User: What is the target, and where does the antibody sit on it?

Advisor: It is a winged helix-turn-helix domain-containing protein from Methylococcaceae, possibly just one domain of it. An antibody Fv is modelled against a helical face and the neighbouring strands and loops. Everything said here about structures and binding comes from computation, not measurement.

User: Here is the target: MTKKLLSTNAGHQRERILAWLLTAPLTTLEARQKLDVLHPAARVMELQQAGKSIHTYWTTVETPLGKHRIAEYVLLSGGNHE

And the starting Fv: VH: QVQLVQSGAEVKKPGSSVKVSCKASGGSSDYFAISWVRQAPGQGLEWMGSILHILDIANYAQKFQGRVTITADESTSTAYMELSSLRSEDTAVYYCARIFHNSTPHWGQGTLVTVSS VL: DIQMTQSPSSVSASVGDRVTITCRASQGIRNILNWYQQKPGKAPKLLIYAASRLQSGVPSRFSGSGSGTDFTLTISSLQPEDFATYYCQQGYSGYTFGQGTKVEIK

The two are predicted to dock like this:
Amino acid sequence: MTKKLLSTNAGHQRERILAWLLTAPLTTLEARQKLDVLHPAARVMELQQAGKSIHTYWTTVETPLGKHRIAEYVLLSGGNHE
Amino acid sequence: QVQLVQSGAEVKKPGSSVKVSCKASGGSSDYFAISWVRQAPGQGLEWMGSILHILDIANYAQKFQGRVTITADESTSTAYMELSSLRSEDTAVYYCARIFHNSTPHWGQGTLVTVSS
Amino acid sequence: DIQMTQSPSSVSASVGDRVTITCRASQGIRNILNWYQQKPGKAPKLLIYAASRLQSGVPSRFSGSGSGTDFTLTISSLQPEDFATYYCQQGYSGYTFGQGTKVEIK
Repeated sequence: MTKKLLSTNAGHQRERILAWLLTAPLTTLEARQKLDVLHPAARVMELQQAGKSIHTYWTTVETPLGKHRIAEYVLLSGGNHE
Repeated sequence: QVQLVQSGAEVKKPGSSVKVSCKASGGSSDYFAISWVRQAPGQGLEWMGSILHILDIANYAQKFQGRVTITADESTSTAYMELSSLRSEDTAVYYCARIFHNSTPHWGQGTLVTVSS
Repeated sequence: DIQMTQSPSSVSASVGDRVTITCRASQGIRNILNWYQQKPGKAPKLLIYAASRLQSGVPSRFSGSGSGTDFTLTISSLQPEDFATYYCQQGYSGYTFGQGTKVEIK
């Protein structure tokens, strides 16, 4: 049985980001750790250019070495019903 | 036009388990995410957990962690909620829903689970 | 888990009254807050999403406001069909609900 790979990793990364954003806000840390998206800002920019209403907020995460401000993305309008 | 159809009512003994199904039809299967919410008689709505199947990510309310398992079968567009070690206070109507944080939710019809000896 | 504290637990009101229900989150949830109406034997019905946006088909007497931790649902002139239980629900992390506010006829 042969499984074919899809033609682009960026396309899959955008799909994972959008699927998450439909259900919850997404931080850059969560995108890297849970979605395996190393450059979430670029993928979010591509989604915004494709017309998705994604707003960027700033939030604070704590690490053993201190607090850091990172981006948090929120899909502002959900009216996406097919 | 998403429709969520749940399995039928169940009567269970204390200490047993129940597994409720929720079949989604209509809409896109690429966005398969299901939440489970219950309501005991005369009580409020209580979120139990959710699954985002495309990412194999389930999230549980702390109250139910360890007793609830939420799974999904993407090929049949069906989600399952299994609650173990049932007690009489687990008697409730169990809803599946597609709850988006900023858009219209879709609710299943509810499944009554009665736990009695 | 984010706790949602709703107030009051019940309201006794007459047709035409202005009714205000509040909801407080245990941490900031931006504007990711829904309001639902539920009548006995029915699934909840969405009234307001994103704290202040009116769901299609919902009468304009319903309005929502707030952001961060403090949110308000207002019914400007109560109608007979508005006697129901109202719930807030956050969608920032998980989907926890307030305990509900029953609006009853006086």

How do they meet?

Advisor: Numbering is sequential along each chain, and residues without a VH or VL label are the target's. VH covers the helix around Ala19, Trp20 and Leu22 and reaches the backbone of Leu75. VL meets Pro25, Tyr57 and Glu72. Each round is compared with the parent, the best design so far.

User: What does VL Ser93Arg do in CDR-L3?

Advisor: It outperforms the starting design in silico and becomes the parent. The serine has no steady contact, whereas arginine forms salt bridges with Glu30 and Glu72 and hydrogen-bonds to the Pro25 backbone. Its long, positive side chain likely suits this acidic patch.

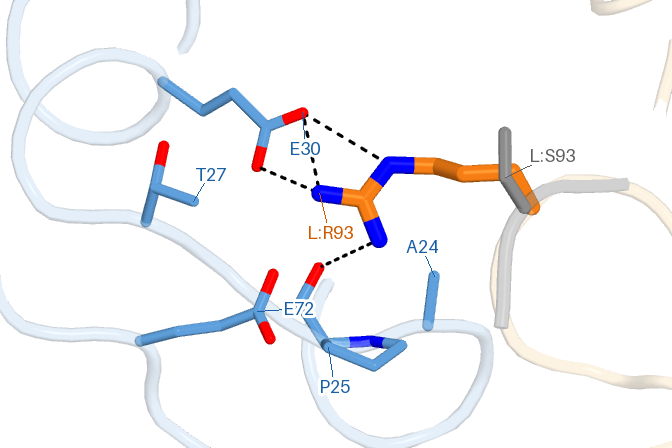
VL Ser93Arg near Pro25, Glu30 and Glu72, with the old side chain gray, the new one orange and target residues blue. Dashes in these pictures mark polar contacts in a single prediction; a bond that most other predictions lack is treated as absent in the text.

User: What about VH Phe100Thr/Ser103Lys with VL Gly91Met?

Advisor: Predicted stability is about the same, so the parent stays. VH Phe100 packs against Leu22 and Thr23, while threonine only grazes Leu22. The other two positions have marginal contact before and after. The aromatic ring seems dispensable in this combination.

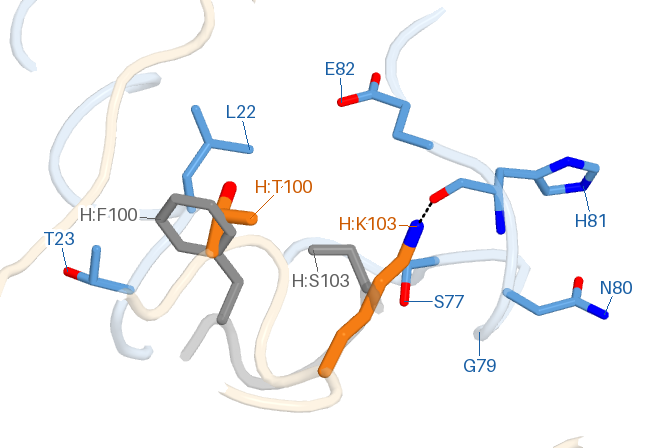
VH Phe100Thr/Ser103Lys near Leu22, Thr23 and Ser77.

User: And VH His101Lys with VL Arg30Asn/Asn31Ser?

Advisor: These are predicted to destabilize the complex severely. In a shifted pose, VH Lys101 lies against Leu22 and Leu75, lacking histidine's hydrogen bond to the Leu75 backbone. VL Asn30 gives up arginine's Glu72 salt bridge and Tyr57 packing, while VL position 31 stays out of contact. Either loss could matter.

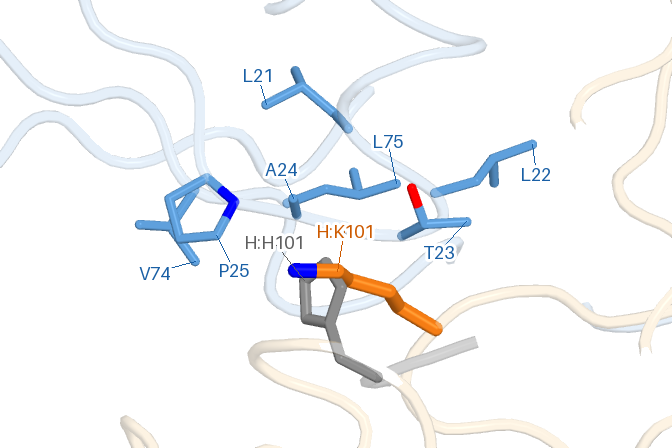
VH His101Lys near Leu22, Ala24 and Leu75.

User: How does VL Arg93Phe fare?

Advisor: It underperforms the parent in silico. Phenylalanine finds no steady contact, and both salt bridges and the Pro25 hydrogen bond disappear. Bulk alone apparently cannot replace arginine's charge and hydrogen-bond donors.

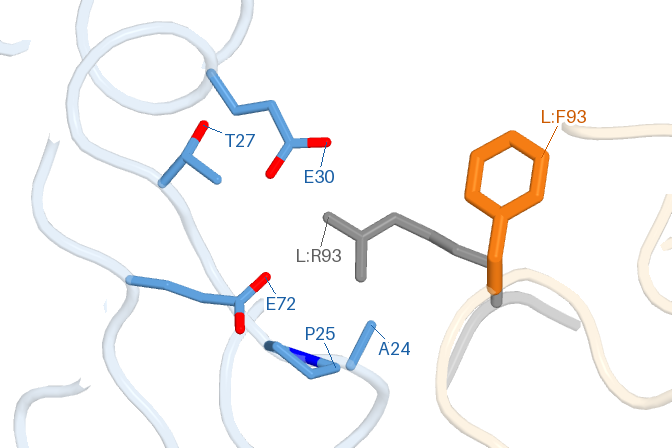
VL Arg93Phe near Pro25, Glu30 and Glu72.

User: What happens with VH Ile54Leu/Leu55Thr in CDR-H2, plus VL Tyr95Phe?

Advisor: The set is predicted to destabilize the complex. VH Leu54 trades Thr2 and Leu5 for Lys4 and Glu15. VH Thr55 keeps Arg16 and reaches Leu6, but loses leucine's packing on Ala19 and Trp20. VL Phe95 rests on Thr23, without a hydroxyl to bond to its backbone. The individual costs cannot be separated.

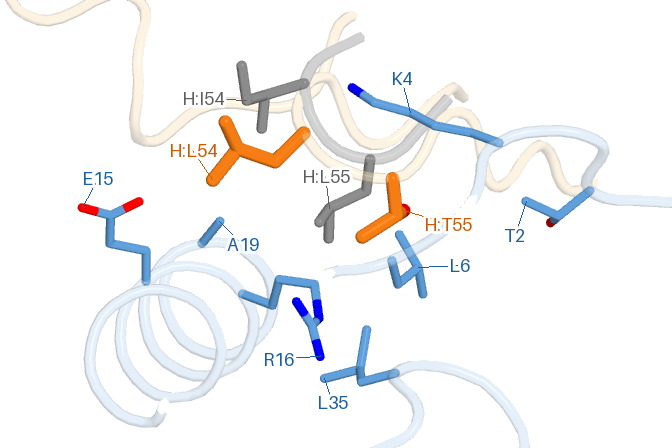
VH Ile54Leu/Leu55Thr near Lys4, Leu6, Glu15 and Arg16.

User: What of VL Gly91Arg/Tyr92Phe/Tyr95Trp, all in CDR-L3?

Advisor: This design falls far below the parent in silico. The pose moves, with VL Arg91 against Ser77. VL Phe92 meets Tyr57, abandoning tyrosine's Pro25 packing and Glu72 hydrogen bond, and VL Trp95 loses the bond to Thr23. Added bulk and missing hydroxyls may both contribute.

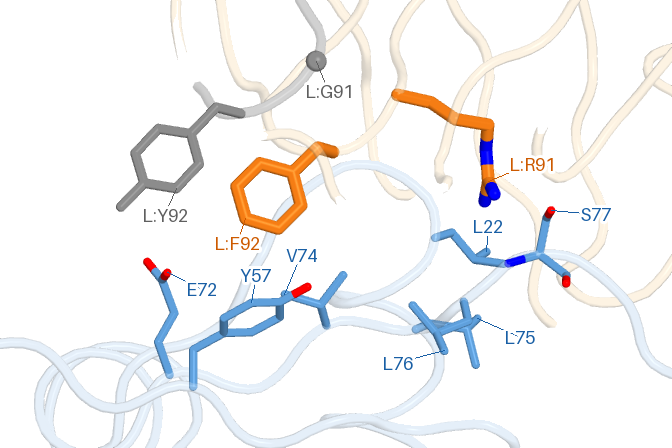
VL Gly91Arg/Tyr92Phe near Tyr57, Glu72 and Ser77.

User: And VH Tyr31Ile alone, in CDR-H1?

Advisor: It roughly matches the parent in silico and is not kept. Tyrosine packs against Ala19 and Leu22, whereas isoleucine makes no steady contact. VH Leu52 gains packing on Trp20, which may compensate.

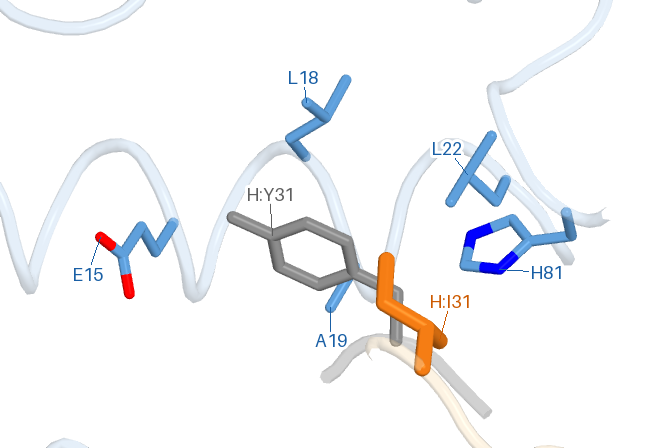
VH Tyr31Ile near Leu18, Ala19 and Leu22.

User: How about VH Ile54His with VL Tyr92Lys?

Advisor: The pair underperforms in silico. VH His54 exchanges the Thr2 and Leu5 contacts for a hydrogen bond involving the backbone at Lys4. VL Lys92 only skims Pro25 and Glu72, where tyrosine packs and hydrogen-bonds. A positive charge near a glutamate does not guarantee a salt bridge.

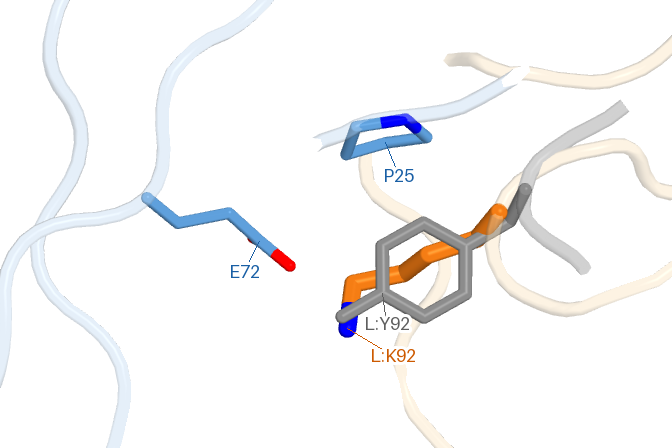
VL Tyr92Lys near Pro25 and Glu72.

User: What comes of VH Asn102Ser with VL Arg30Tyr/Tyr49Trp?

Advisor: Predicted stability hardly moves, and the parent remains. VL Tyr30 keeps the Tyr57 packing, adds Val74 and replaces the Glu72 salt bridge with a hydrogen bond, plausibly a fair exchange. VH Ser102 swaps hydrogen-bond partners from Leu75 to His81, and VL Trp49, in the framework, firms up a faint Ser77 contact.

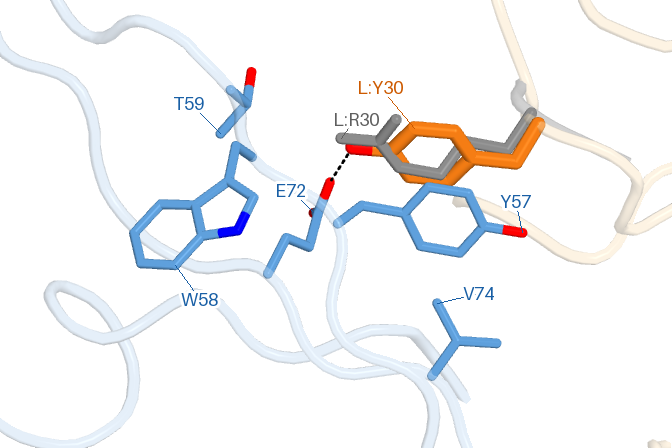
VL Arg30Tyr near Tyr57, Glu72 and Val74.

User: And VH Leu55Ile/Phe100Ser with VL Arg93Lys?

Advisor: Strong destabilization is predicted, with a shifted pose. VH Ile55 keeps Arg16 but loses Ala19 and Trp20, and VH Ser100 merely brushes Leu22. VL Lys93 retains the charge but none of arginine's salt bridges or its hydrogen bond. Similar residues can differ in shape and reach, though no single change can be blamed.

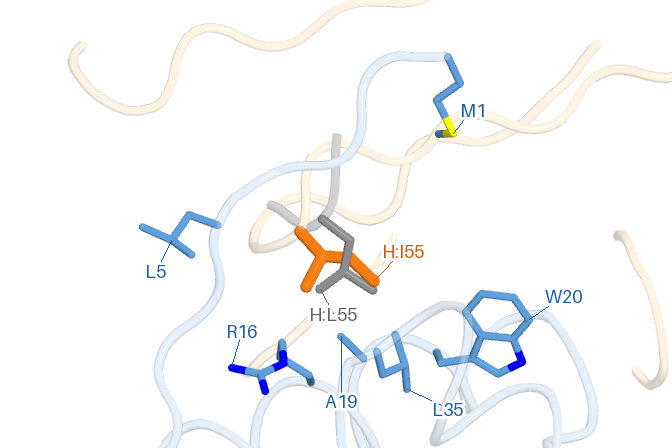
VH Leu55Ile near Arg16, Ala19 and Trp20.

User: What do VH Leu55Asp/Asn102Val and VL Tyr92Gln do?

Advisor: They underperform by a wide margin in silico. VH Asp55 leaves Arg16, Ala19 and Trp20 for Leu6, probably because a short, charged side chain suits that largely hydrophobic surface poorly. VH Val102 packs along Leu75 to Ser77 without asparagine's hydrogen bond, and VL Gln92 scarcely reaches Pro25 or Glu72.

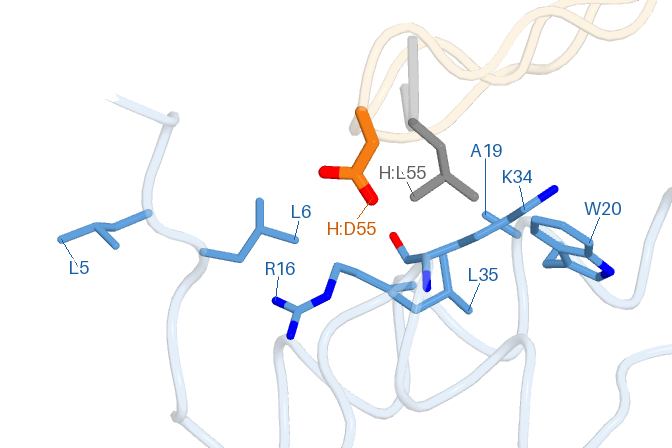
VH Leu55Asp near Leu6, Arg16, Ala19 and Trp20.

User: What about VH Arg98Gln with VL Ile32Thr/Tyr95Lys?

Advisor: The result is level with the parent in silico, so nothing carries forward. VL Thr32 still packs against Pro25, and VL Lys95 preserves the hydrogen bond to the Thr23 backbone, suggesting that a donor matters more there than a ring. VH Gln98 loses only a glancing contact with Glu82.

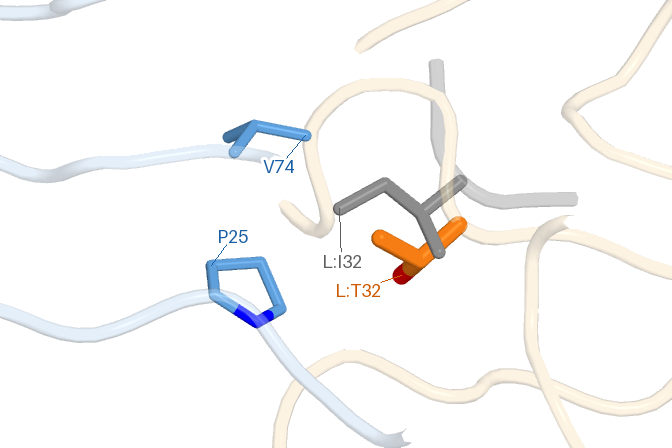
VL Ile32Thr near Pro25 and Val74.

User: And VH Ile54His with VL Tyr49Gln?

Advisor: These are predicted to be about neutral, leaving the parent in place. Neither new residue makes steady contact, so the hold on Thr2 and Leu5 and the faint touch on Ser77 seem expendable. This points to VL Tyr92Lys as the likelier cost when it accompanies VH Ile54His.

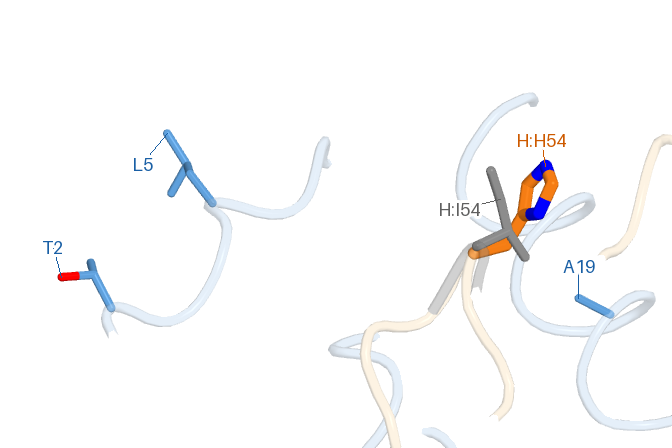
VH Ile54His near Thr2, Leu5 and Ala19.

User: How does VH Tyr31Ile/His101Pro/Asn102Asp fare?

Advisor: It is predicted to stabilize the complex and becomes the parent. The pose shifts, and the CDR-H3 hydrogen bonds to Leu75 give way: VH Pro101 packs against Leu18, Leu22 and Lys52, while VH Asp102 forms a salt bridge with Lys52. VH Ile31 now covers Glu15, Leu18 and Ala19. Since that change is neutral alone, the gain probably needs the CDR-H3 changes, which pair a compact nonpolar ring with a complementary charge.

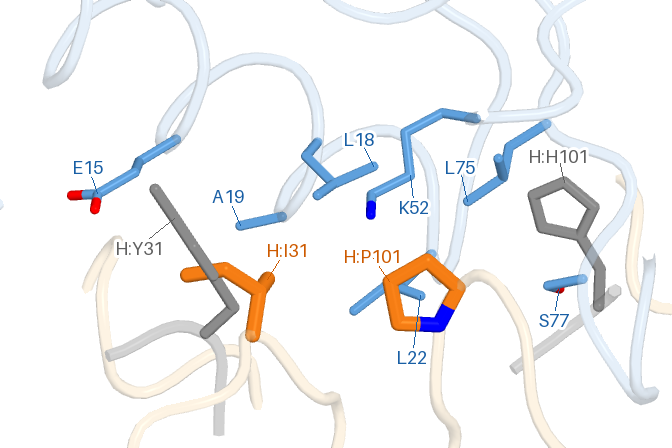
VH Tyr31Ile/His101Pro near Leu18, Ala19, Leu22 and Lys52, with the old binder laid onto the new pose.

User: What about VH Asp30Lys with VL Asn31Leu?

Advisor: The pair outperforms its parent in silico and is kept. VH Asp30 has no steady contact, while lysine packs against Glu15 and forms a salt bridge with it. VL Leu31 turns asparagine's slight touch on Leu76 into hydrophobic packing. Both match their neighbours chemically, and either could supply the gain.

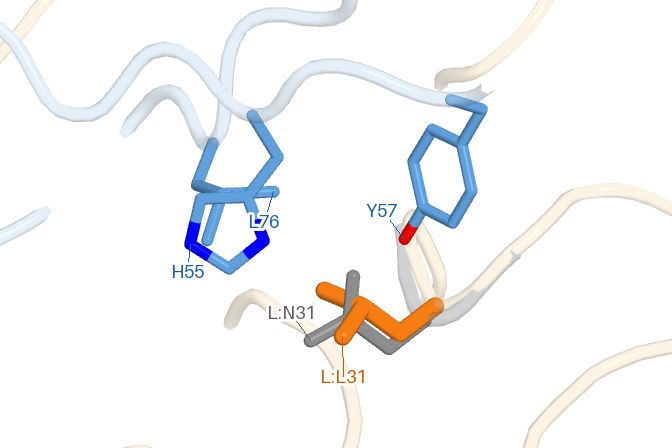
VL Asn31Leu near His55, Tyr57 and Leu76.

User: Which design is best overall?

Advisor: The one carrying VH Asp30Lys/Tyr31Ile/His101Pro/Asn102Asp and VL Asn31Leu/Ser93Arg. It far outperforms the start in silico, with a confidently predicted interface.

Its sequence is: VH: QVQLVQSGAEVKKPGSSVKVSCKASGGSSKIFAISWVRQAPGQGLEWMGSILHILDIANYAQKFQGRVTITADESTSTAYMELSSLRSEDTAVYYCARIFPDSTPHWGQGTLVTVSS VL: DIQMTQSPSSVSASVGDRVTITCRASQGIRLILNWYQQKPGKAPKLLIYAASRLQSGVPSRFSGSGSGTDFTLTISSLQPEDFATYYCQQGYRGYTFGQGTKVEIK

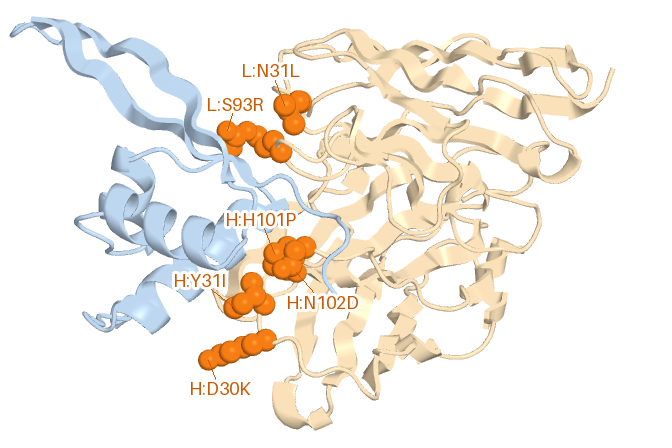
The whole final complex, with the target pale blue, the binder pale orange and side chains that differ from the start as orange spheres.

User: So what does this target want from a binder?

Advisor: The predictions favor nonpolar side chains over the helix: VH Ile31 and VH Pro101 around Leu18, and VH Leu52, VH Leu55 and VH Ile57 across Ala19 and Trp20. VL Leu31 and VL Ile32 likewise cover Leu76. Around these, they favor complementary charges, with VH Lys30 at Glu15, VH Asp102 at Lys52 and VL Arg30 at Glu72, although tyrosine seems tolerated at that last position.

In CDR-L3 they favor VL Tyr92, for Pro25 and Glu72, and a hydrogen-bond donor at VL position 95 facing the backbone around Leu22 and Thr23. VL Arg93 is preferred over serine or phenylalanine, though in the final pose it packs on Pro25 without its earlier salt bridges.

They argue against crowding CDR-L3 while removing its hydroxyls, and against replacing VH Leu55, VL Tyr92 or VL Arg93. Every design that replaces one of those three underperforms in silico, although only VL Arg93 is tested alone.